# Nanobody edits against a DUF192 domain-containing protein

The starting design is a 124-residue nanobody (VHH) that sits mainly on loops of its target, a DUF192 domain-containing protein from Armatimonadota.

Target sequence: MMRFLLLSTLMMATFLPAGAGTQGPPDSSLRLYPLKDLRVVKVGLGKVTIPCWLMDTRAKQAEGMMYLTASEVPMDKGMLFAFPDAQPRSFYNRNVTFDLDLAYIDAQGVAFKRIVLKAKSEKSVPSEKPAKYVLEMRAGAFKKLGIKSGSKFSIPKDAVGK

Starting design: EVQLVESGGRLVRTGGSLRLSCAASGFTSSIDVTGWFRQAPGKEREVVAAIFSSGGYTWHADFVKGRFTISRDNAKNTVYLQMNSLKPEDTAVYYCAASKYGVRSFYGDEYDYWGQGTQVTVSS

This is the structural model for those sequences.
Amino acid sequence: MMRFLLLSTLMMATFLPAGAGTQGPPDSSLRLYPLKDLRVVKVGLGKVTIPCWLMDTRAKQAEGMMYLTASEVPMDKGMLFAFPDAQPRSFYNRNVTFDLDLAYIDAQGVAFKRIVLKAKSEKSVPSEKPAKYVLEMRAGAFKKLGIKSGSKFSIPKDAVGK
Amino acid sequence: EVQLVESGGRLVRTGGSLRLSCAASGFTSSIDVTGWFRQAPGKEREVVAAIFSSGGYTWHADFVKGRFTISRDNAKNTVYLQMNSLKPEDTAVYYCAASKYGVRSFYGDEYDYWGQGTQVTVSS
Repeated sequence: MMRFLLLSTLMMATFLPAGAGTQGPPDSSLRLYPLKDLRVVKVGLGKVTIPCWLMDTRAKQAEGMMYLTASEVPMDKGMLFAFPDAQPRSFYNRNVTFDLDLAYIDAQGVAFKRIVLKAKSEKSVPSEKPAKYVLEMRAGAFKKLGIKSGSKFSIPKDAVGK
Repeated sequence: EVQLVESGGRLVRTGGSLRLSCAASGFTSSIDVTGWFRQAPGKEREVVAAIFSSGGYTWHADFVKGRFTISRDNAKNTVYLQMNSLKPEDTAVYYCAASKYGVRSFYGDEYDYWGQGTQVTVSS
């Protein structure tokens, strides 16, 4: 049984990505998961709490911040990708029109690699070590919060990847 | 688009070695990640190894570490899987897959292009 064929037939949306090599202006009405429908969790960093949209399924994680305007993403709010296991990851900024700060985070909640994803970049940056979580914020937010390699996050126990 | 063709699968004895090849053609400059997957009869398909265009970073699943090595020849648009110390449990159809964009995880649904597969059989 060819499981990849079943996955291709489960695509509910039209194949709008027929123009997948091009990136238009942001339009959050294109989102499969509107921000208002996403659970928000609180990620701790010392005495600071960062509210984050929780991306706990593969479909949410594939969409990420695509099609959002910068004004829809406050500088003090993040997007937390929570995976069921720690694996090497690679992240990109396709269909995101603003720069992102990104932290690759291990299973113990420790950031081990901090990068910037440039607006619209389709070139991915690998984690190079197993990551259980990824935190994305607008570029500049990590500097404001002091987020760097070695930063320890308190991630809610119920922020579990599925 | 991109076409992937695997080759090199055959019958080998336990402890033997084999090299699989994945030749890419078409718009190959769009490929960001190439991976090897395998599927044994009655089992789910599983990722074996991956190679990233950025920095040439490679990853291998724990069950093949020390035995299998993924590599790339950019001049030939070919990715290899060198398989050493083969065991009967390595018997499977091996698939090459490639993604235009980075992979957030090694799940098969993140890969855009798939080869037809090559059979590897390891006899006792």

All structures are computed, and effects on binding are judged from these models without measurement. Numbering runs sequentially along each chain and follows no antibody scheme.

The binder's CDR3 supplies most of the interface. Val103 pairs its backbone with that of target Ser90, Tyr101 and Arg104 both meet target Tyr92, and Phe106 rests on target Gln87 and Pro88. Binder Tyr107 and Asp109 engage target Arg58, on a helix. In CDR2, Phe52, Tyr57 and Trp59 together cover target Pro88, Ser90, Pro126 and Glu128, while Asp32 of CDR1 hydrogen-bonds to target Ser124. Each round edits the working design, meaning the best one so far.

1. The sequence containing Y57K and R104S is predicted to bind far more loosely than the starting design. Binder Tyr57 lies against target Glu128, and binder Arg104 reaches among target Phe83, Phe91 and Tyr92 while hydrogen-bonding to the backbone of target Gln61. The variant cannot be placed reliably. Serine is probably too short to fill that aromatic site, but the tyrosine ring is lost too, so neither edit can be blamed alone. Both are dropped.

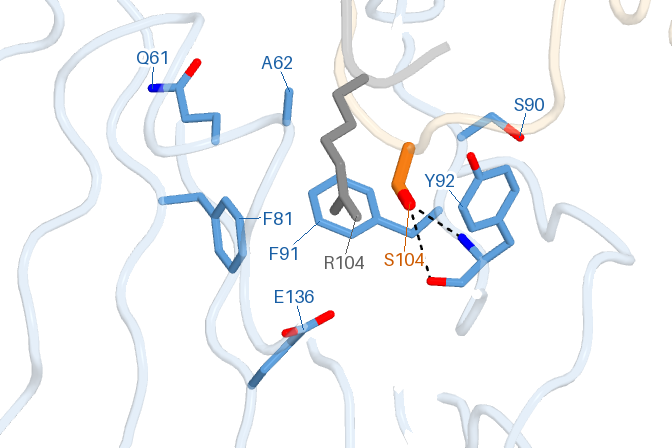
R104S, with the old side chain in gray, the new one in orange, and target residues including Gln61, Phe91 and Tyr92 in blue. These views use one predicted model apiece and draw its polar contacts as dashes; the text follows the consensus of the predictions, so the two can differ.

2. Y101G is likely to be detrimental to binding relative to the working design, according to the model. The CDR3 tyrosine lies against target Tyr92, Arg94 and Glu122, and with glycine no dependable arrangement emerges. Removing the ring presumably costs a broad contact surface and may also make the loop more flexible. The binder keeps Tyr101.

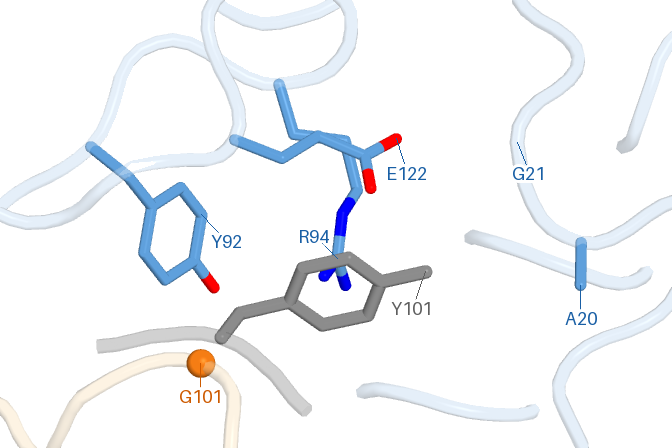
Y101G beside target Tyr92, Arg94 and Glu122.

3. If we introduce G102H, we expect looser binding. Binder Gly102 only grazes target Ser90, Tyr92 and Ser124, and the histidine variant's placement is uncertain. Because the next CDR3 residue pairs directly with the target backbone, there may be little room for a ring here, or the loop may need a shape that glycine adopts easily. The edit is set aside.

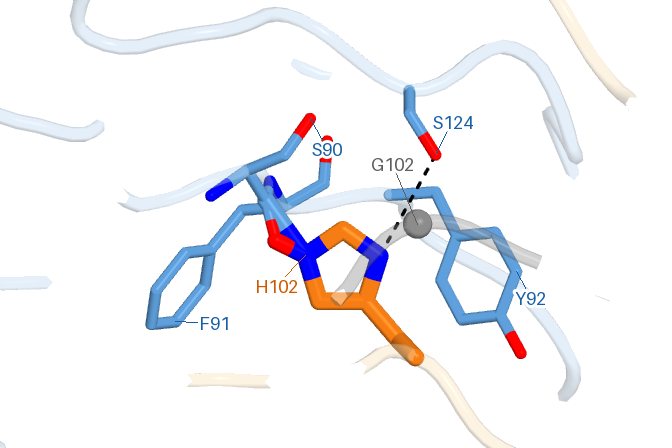
G102H with target Ser90, Phe91, Tyr92 and Ser124.

4. According to the structural model, D32Y decreases binding. In CDR1, Asp32 hydrogen-bonds to target Ser124, whereas the tyrosine variant has no well-defined position on the target. A bulky ring plausibly fails to reproduce the geometry of a short polar side chain. The working design retains Asp32.

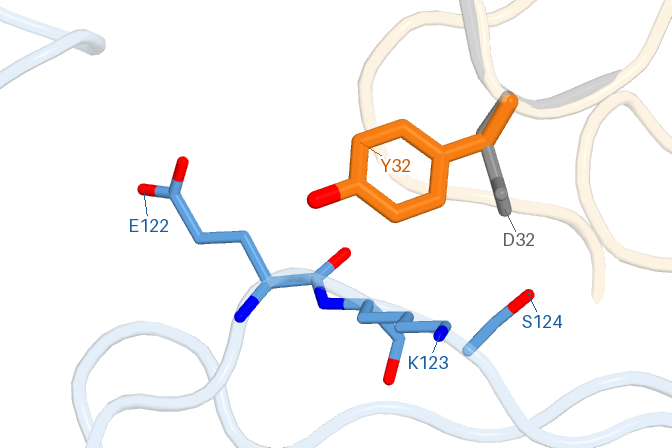
D32Y laid onto the earlier design's pose, near target Glu122, Lys123 and Ser124.

5. For G102T with F106V, the predicted outcome is a loss of affinity. Binder Gly102 skims the target around Ser90, and binder Phe106 covers target Gln87 and Pro88. The new contacts cannot be read with confidence. Threonine may crowd position 102, as suspected for histidine, and valine may be too short at 106, but the round does not separate these effects. Neither edit is kept.

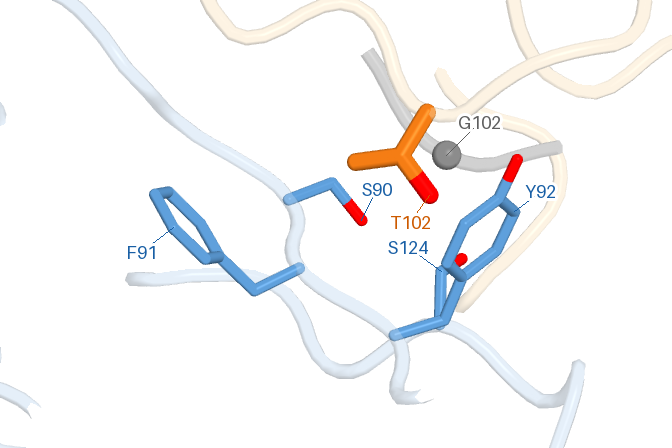
G102T next to target Ser90, Phe91, Tyr92 and Ser124.

6. If R104H is introduced, the computed verdict for binding is essentially no change. Like arginine, histidine contacts target Phe83, Phe91 and Tyr92 and hydrogen-bonds to the backbone of target Gln61, while its own backbone still bonds to target Arg89. Its packing on the target helix moves from Gln61 to Ala62. This suggests that bulk and hydrogen bonding matter more here than a fixed positive charge. With nothing gained, Arg104 stays.

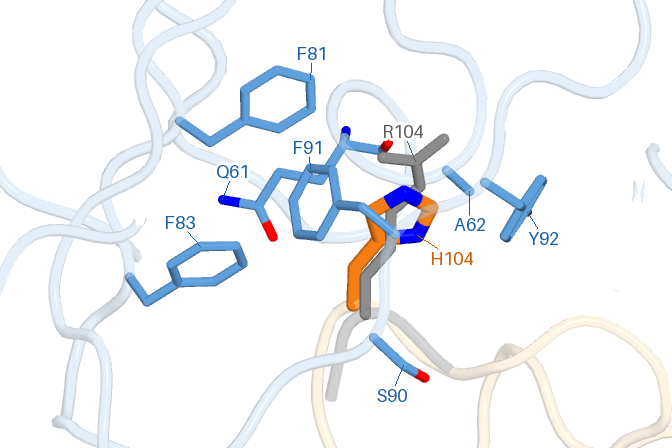
R104H among target Gln61, Ala62, Phe83, Phe91 and Tyr92.

7. The sequence containing V33N and S105N is predicted to bind more tightly, and becomes the working design. In CDR1, Val33 lightly touches target Ser90, and its replacement makes no lasting target contact. In CDR3, Ser105 brushes target Gln87 and Arg89, and asparagine extends that faint contact to target Arg58 and Gln61. The binder also shifts: its Asp32 gains a hydrogen bond to target Ser90, and its Phe52 trades target Pro126 for Arg89. Binder Arg104 gains a bond to the backbone of target Ala62 but stops resting on target Gln61 and Phe83. The benefit may come from this reseating, and this round alone credits neither edit.

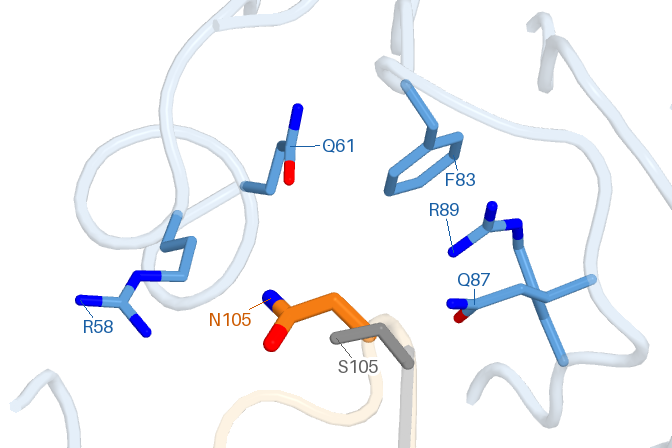
S105N with target Arg58, Gln61, Phe83, Gln87 and Arg89.

8. T58I with D109M is predicted to be highly detrimental to binding relative to the working design. Binder Thr58, in CDR2, makes only glancing contact with target Pro88, while binder Asp109 forms a salt bridge with target Arg58. The variant yields no trustworthy complex. Methionine cannot pair with the arginine's charge, and isoleucine could disturb CDR2, so either or both may be responsible. Both are discarded.

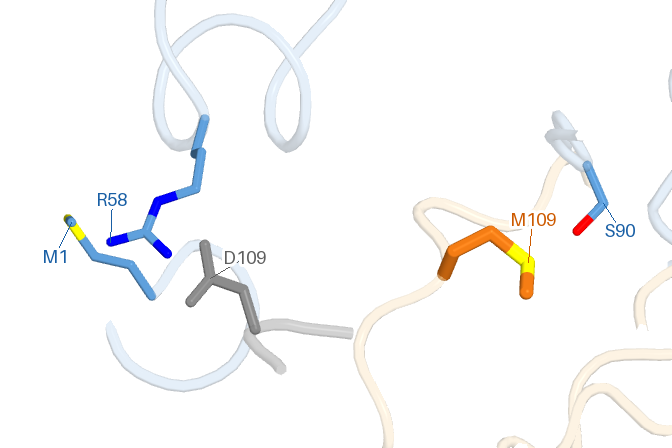
D109M laid onto the earlier design's pose, with target Met1, Arg58 and Ser90.

9. If we introduce Y101K, we expect much looser binding. Binder Tyr101 lies against target Tyr92, Arg94 and Glu122, and now also hydrogen-bonds through its backbone to target Ser124. With lysine the docking is unresolved. Lysine could in principle pair with target Glu122, but it brings positive charge near target Arg94 and, like glycine, offers no flat ring. The missing ring may explain both losses, and Tyr101 stays.

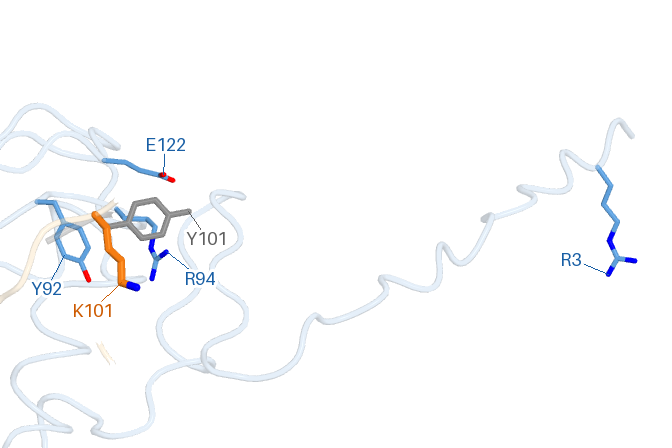
Y101K near target Arg3, Tyr92, Arg94 and Glu122.

10. According to the structural model, Y57R with T58Y greatly decreases binding. In the working design, Tyr57 spans target Pro88 and Glu128, and the adjacent Thr58 just reaches that proline. The edited binder settles into no reliable position. Any attraction between arginine and target Glu128 appears insufficient to offset losing the ring at 57, adding bulk at 58, or both. The pair is not carried forward.

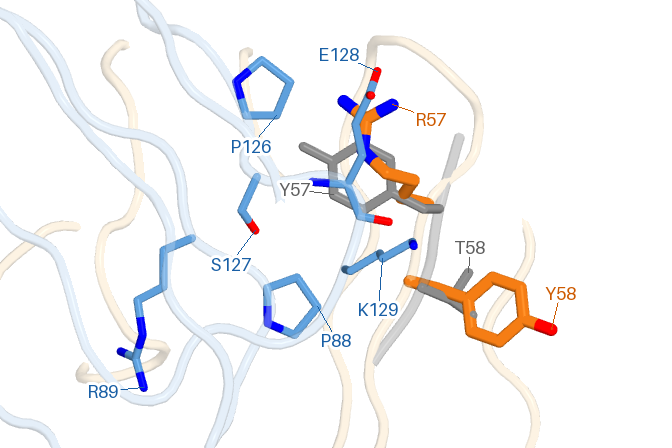
Y57R and T58Y laid onto the earlier design's pose, near target Pro88, Pro126 and Glu128.

11. For N33V with V103P, the predicted outcome is a large loss of affinity. Binder Asn33 has no persistent target contact, but binder Val103 bonds to target Ser90 through its main chain. The variant's contacts are too uncertain to describe. Proline lacks a backbone NH and restricts the loop's shape, so it could well break that pairing, although returning to valine at 33 may contribute. The working design stands.

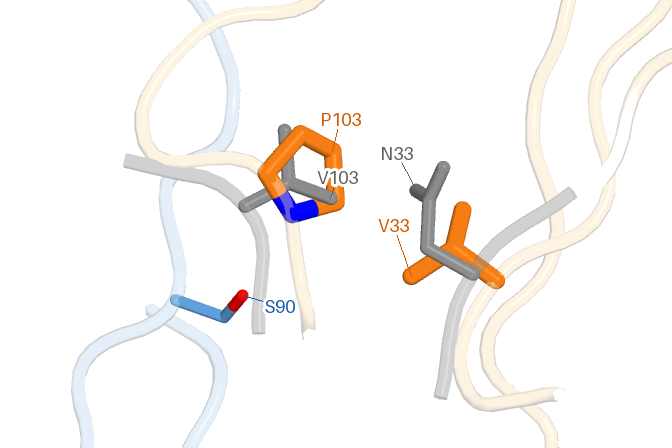
V103P and N33V with target Ser90.

12. If N105Y is introduced, the modelled verdict for binding is little or no change. Where binder Asn105 only brushes the surface, tyrosine lies against target Arg58, Gln61, Ala62 and Phe83. There is apparently room for a ring, but the contacts do not explain why the extra packing brings no gain. The edit is not adopted.

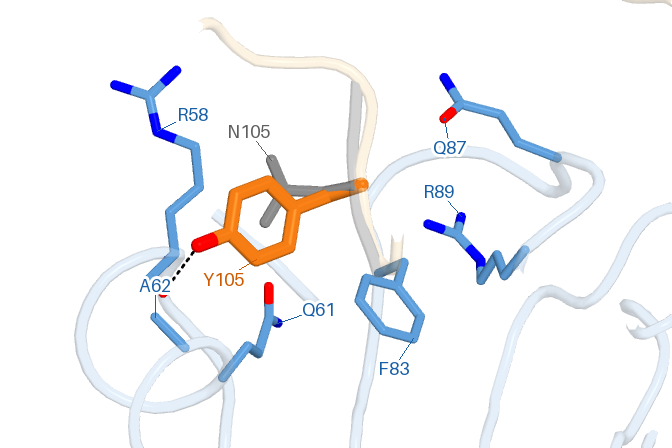
N105Y beside target Arg58, Gln61, Ala62 and Phe83.

13. The sequence containing D112E is predicted to bind about as tightly as the working design. In CDR3, Asp112 forms a salt bridge with target Arg3, whereas the longer glutamate finds no steady partner. The binder shifts, and the bridge between its Asp109 and target Arg58 also disappears. Neither bridge therefore seems indispensable, which cautions against explaining round 8 by charge alone. Asp112 is retained.

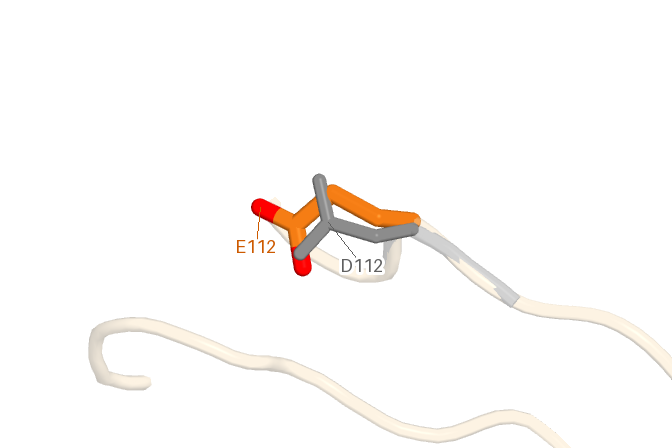
D112E with the old binder laid onto the new pose, and no target residue close enough to be drawn.

14. Y57I with Y101K is expected to be strongly detrimental to binding relative to the working design. The edits remove the binder rings that cover target Pro88 and Glu128 in one patch and target Tyr92, Arg94 and Glu122 in another, and no convincing complex results. Y101K alone already gives a large predicted loss, so this round says little about isoleucine at 57. Both tyrosines stay.

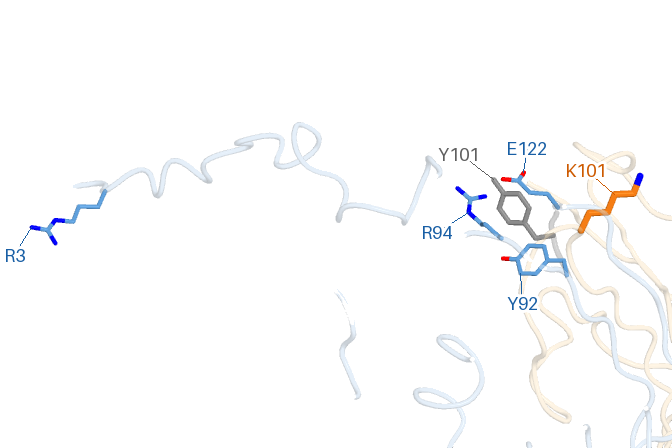
Y101K with target Arg3, Tyr92, Arg94 and Glu122.

15. If we introduce N105S, we expect tighter binding. The faint contacts of binder Asn105 give way to a hydrogen bond between serine and target Arg89, perhaps because the shorter side chain places its polar group better. The binder shifts, bringing Ser54 of CDR2 against target Pro126. This becomes the working design. It differs from the start only by V33N, which isolates that edit as favorable, although direct contacts do not explain why.

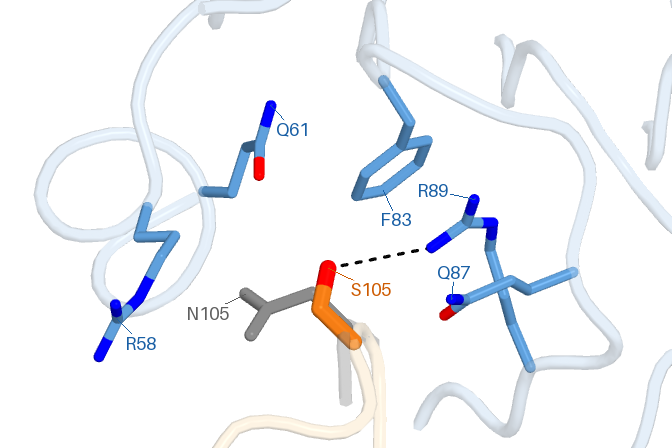
N105S near target Arg58, Gln61, Gln87 and Arg89.

16. According to the structural model, F106L increases binding, and it is kept. Leucine preserves phenylalanine's contact with target Gln87 and Pro88, along with the backbone hydrogen bond to that glutamine. As the binder shifts, its Arg104 settles against target Ala62 and its Tyr101 loses the backbone bond to target Ser124. The smaller hydrophobic side chain may let CDR3 seat better, though its unchanged partners leave the cause open.

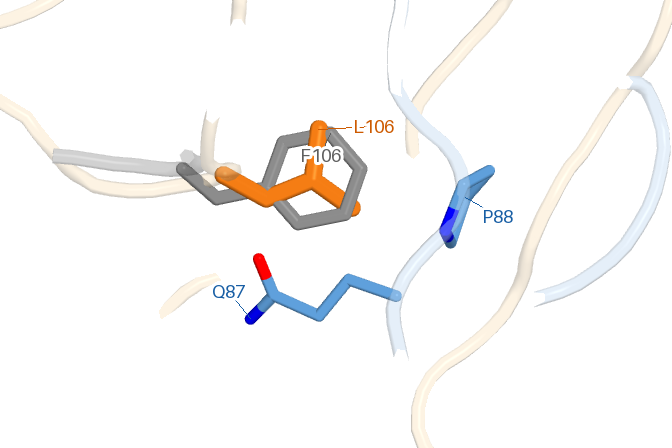
F106L beside target Gln87 and Pro88.

The best design overall is that of round 16, which carries V33N and F106L. It is predicted to bind far better than the starting design, and its interface is modelled with confidence.

Final design: EVQLVESGGRLVRTGGSLRLSCAASGFTSSIDNTGWFRQAPGKEREVVAAIFSSGGYTWHADFVKGRFTISRDNAKNTVYLQMNSLKPEDTAVYYCAASKYGVRSLYGDEYDYWGQGTQVTVSS

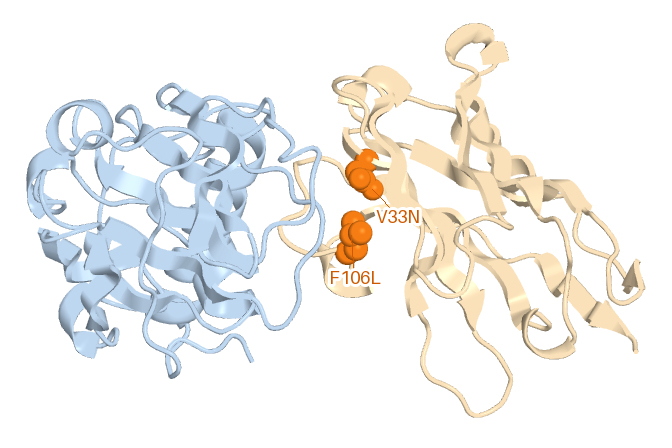
The whole final complex, with the target in pale blue, the binder in pale orange, and the side chains that differ from the start as orange spheres.

The predictions favor a binder whose CDR3 follows the target loop from Gln87 to Tyr92. On the binder, that means tyrosine at 101, glycine at 102, and a residue such as valine at 103 whose backbone can pair with target Ser90. Position 104 suits a sizeable hydrogen-bonding side chain, arginine or histidine, against target Phe83, Phe91 and Tyr92. Serine is preferred at 105, facing target Arg89, and leucine at 106, over target Gln87 and Pro88.

Around this core, the favored binder has Asp32 and Asn33 in CDR1. It also retains the CDR2 aromatics around target Pro88, and Tyr107 and Asp109 against target Arg58, though none of these is tested alone. The predictions argue against removing the ring at 101, enlarging Gly102 or placing tyrosine at 32. Proline at 103, serine at 104, methionine at 109, positive charge at 57 and larger residues at 58 also look unfavorable, but only on the evidence of paired edits.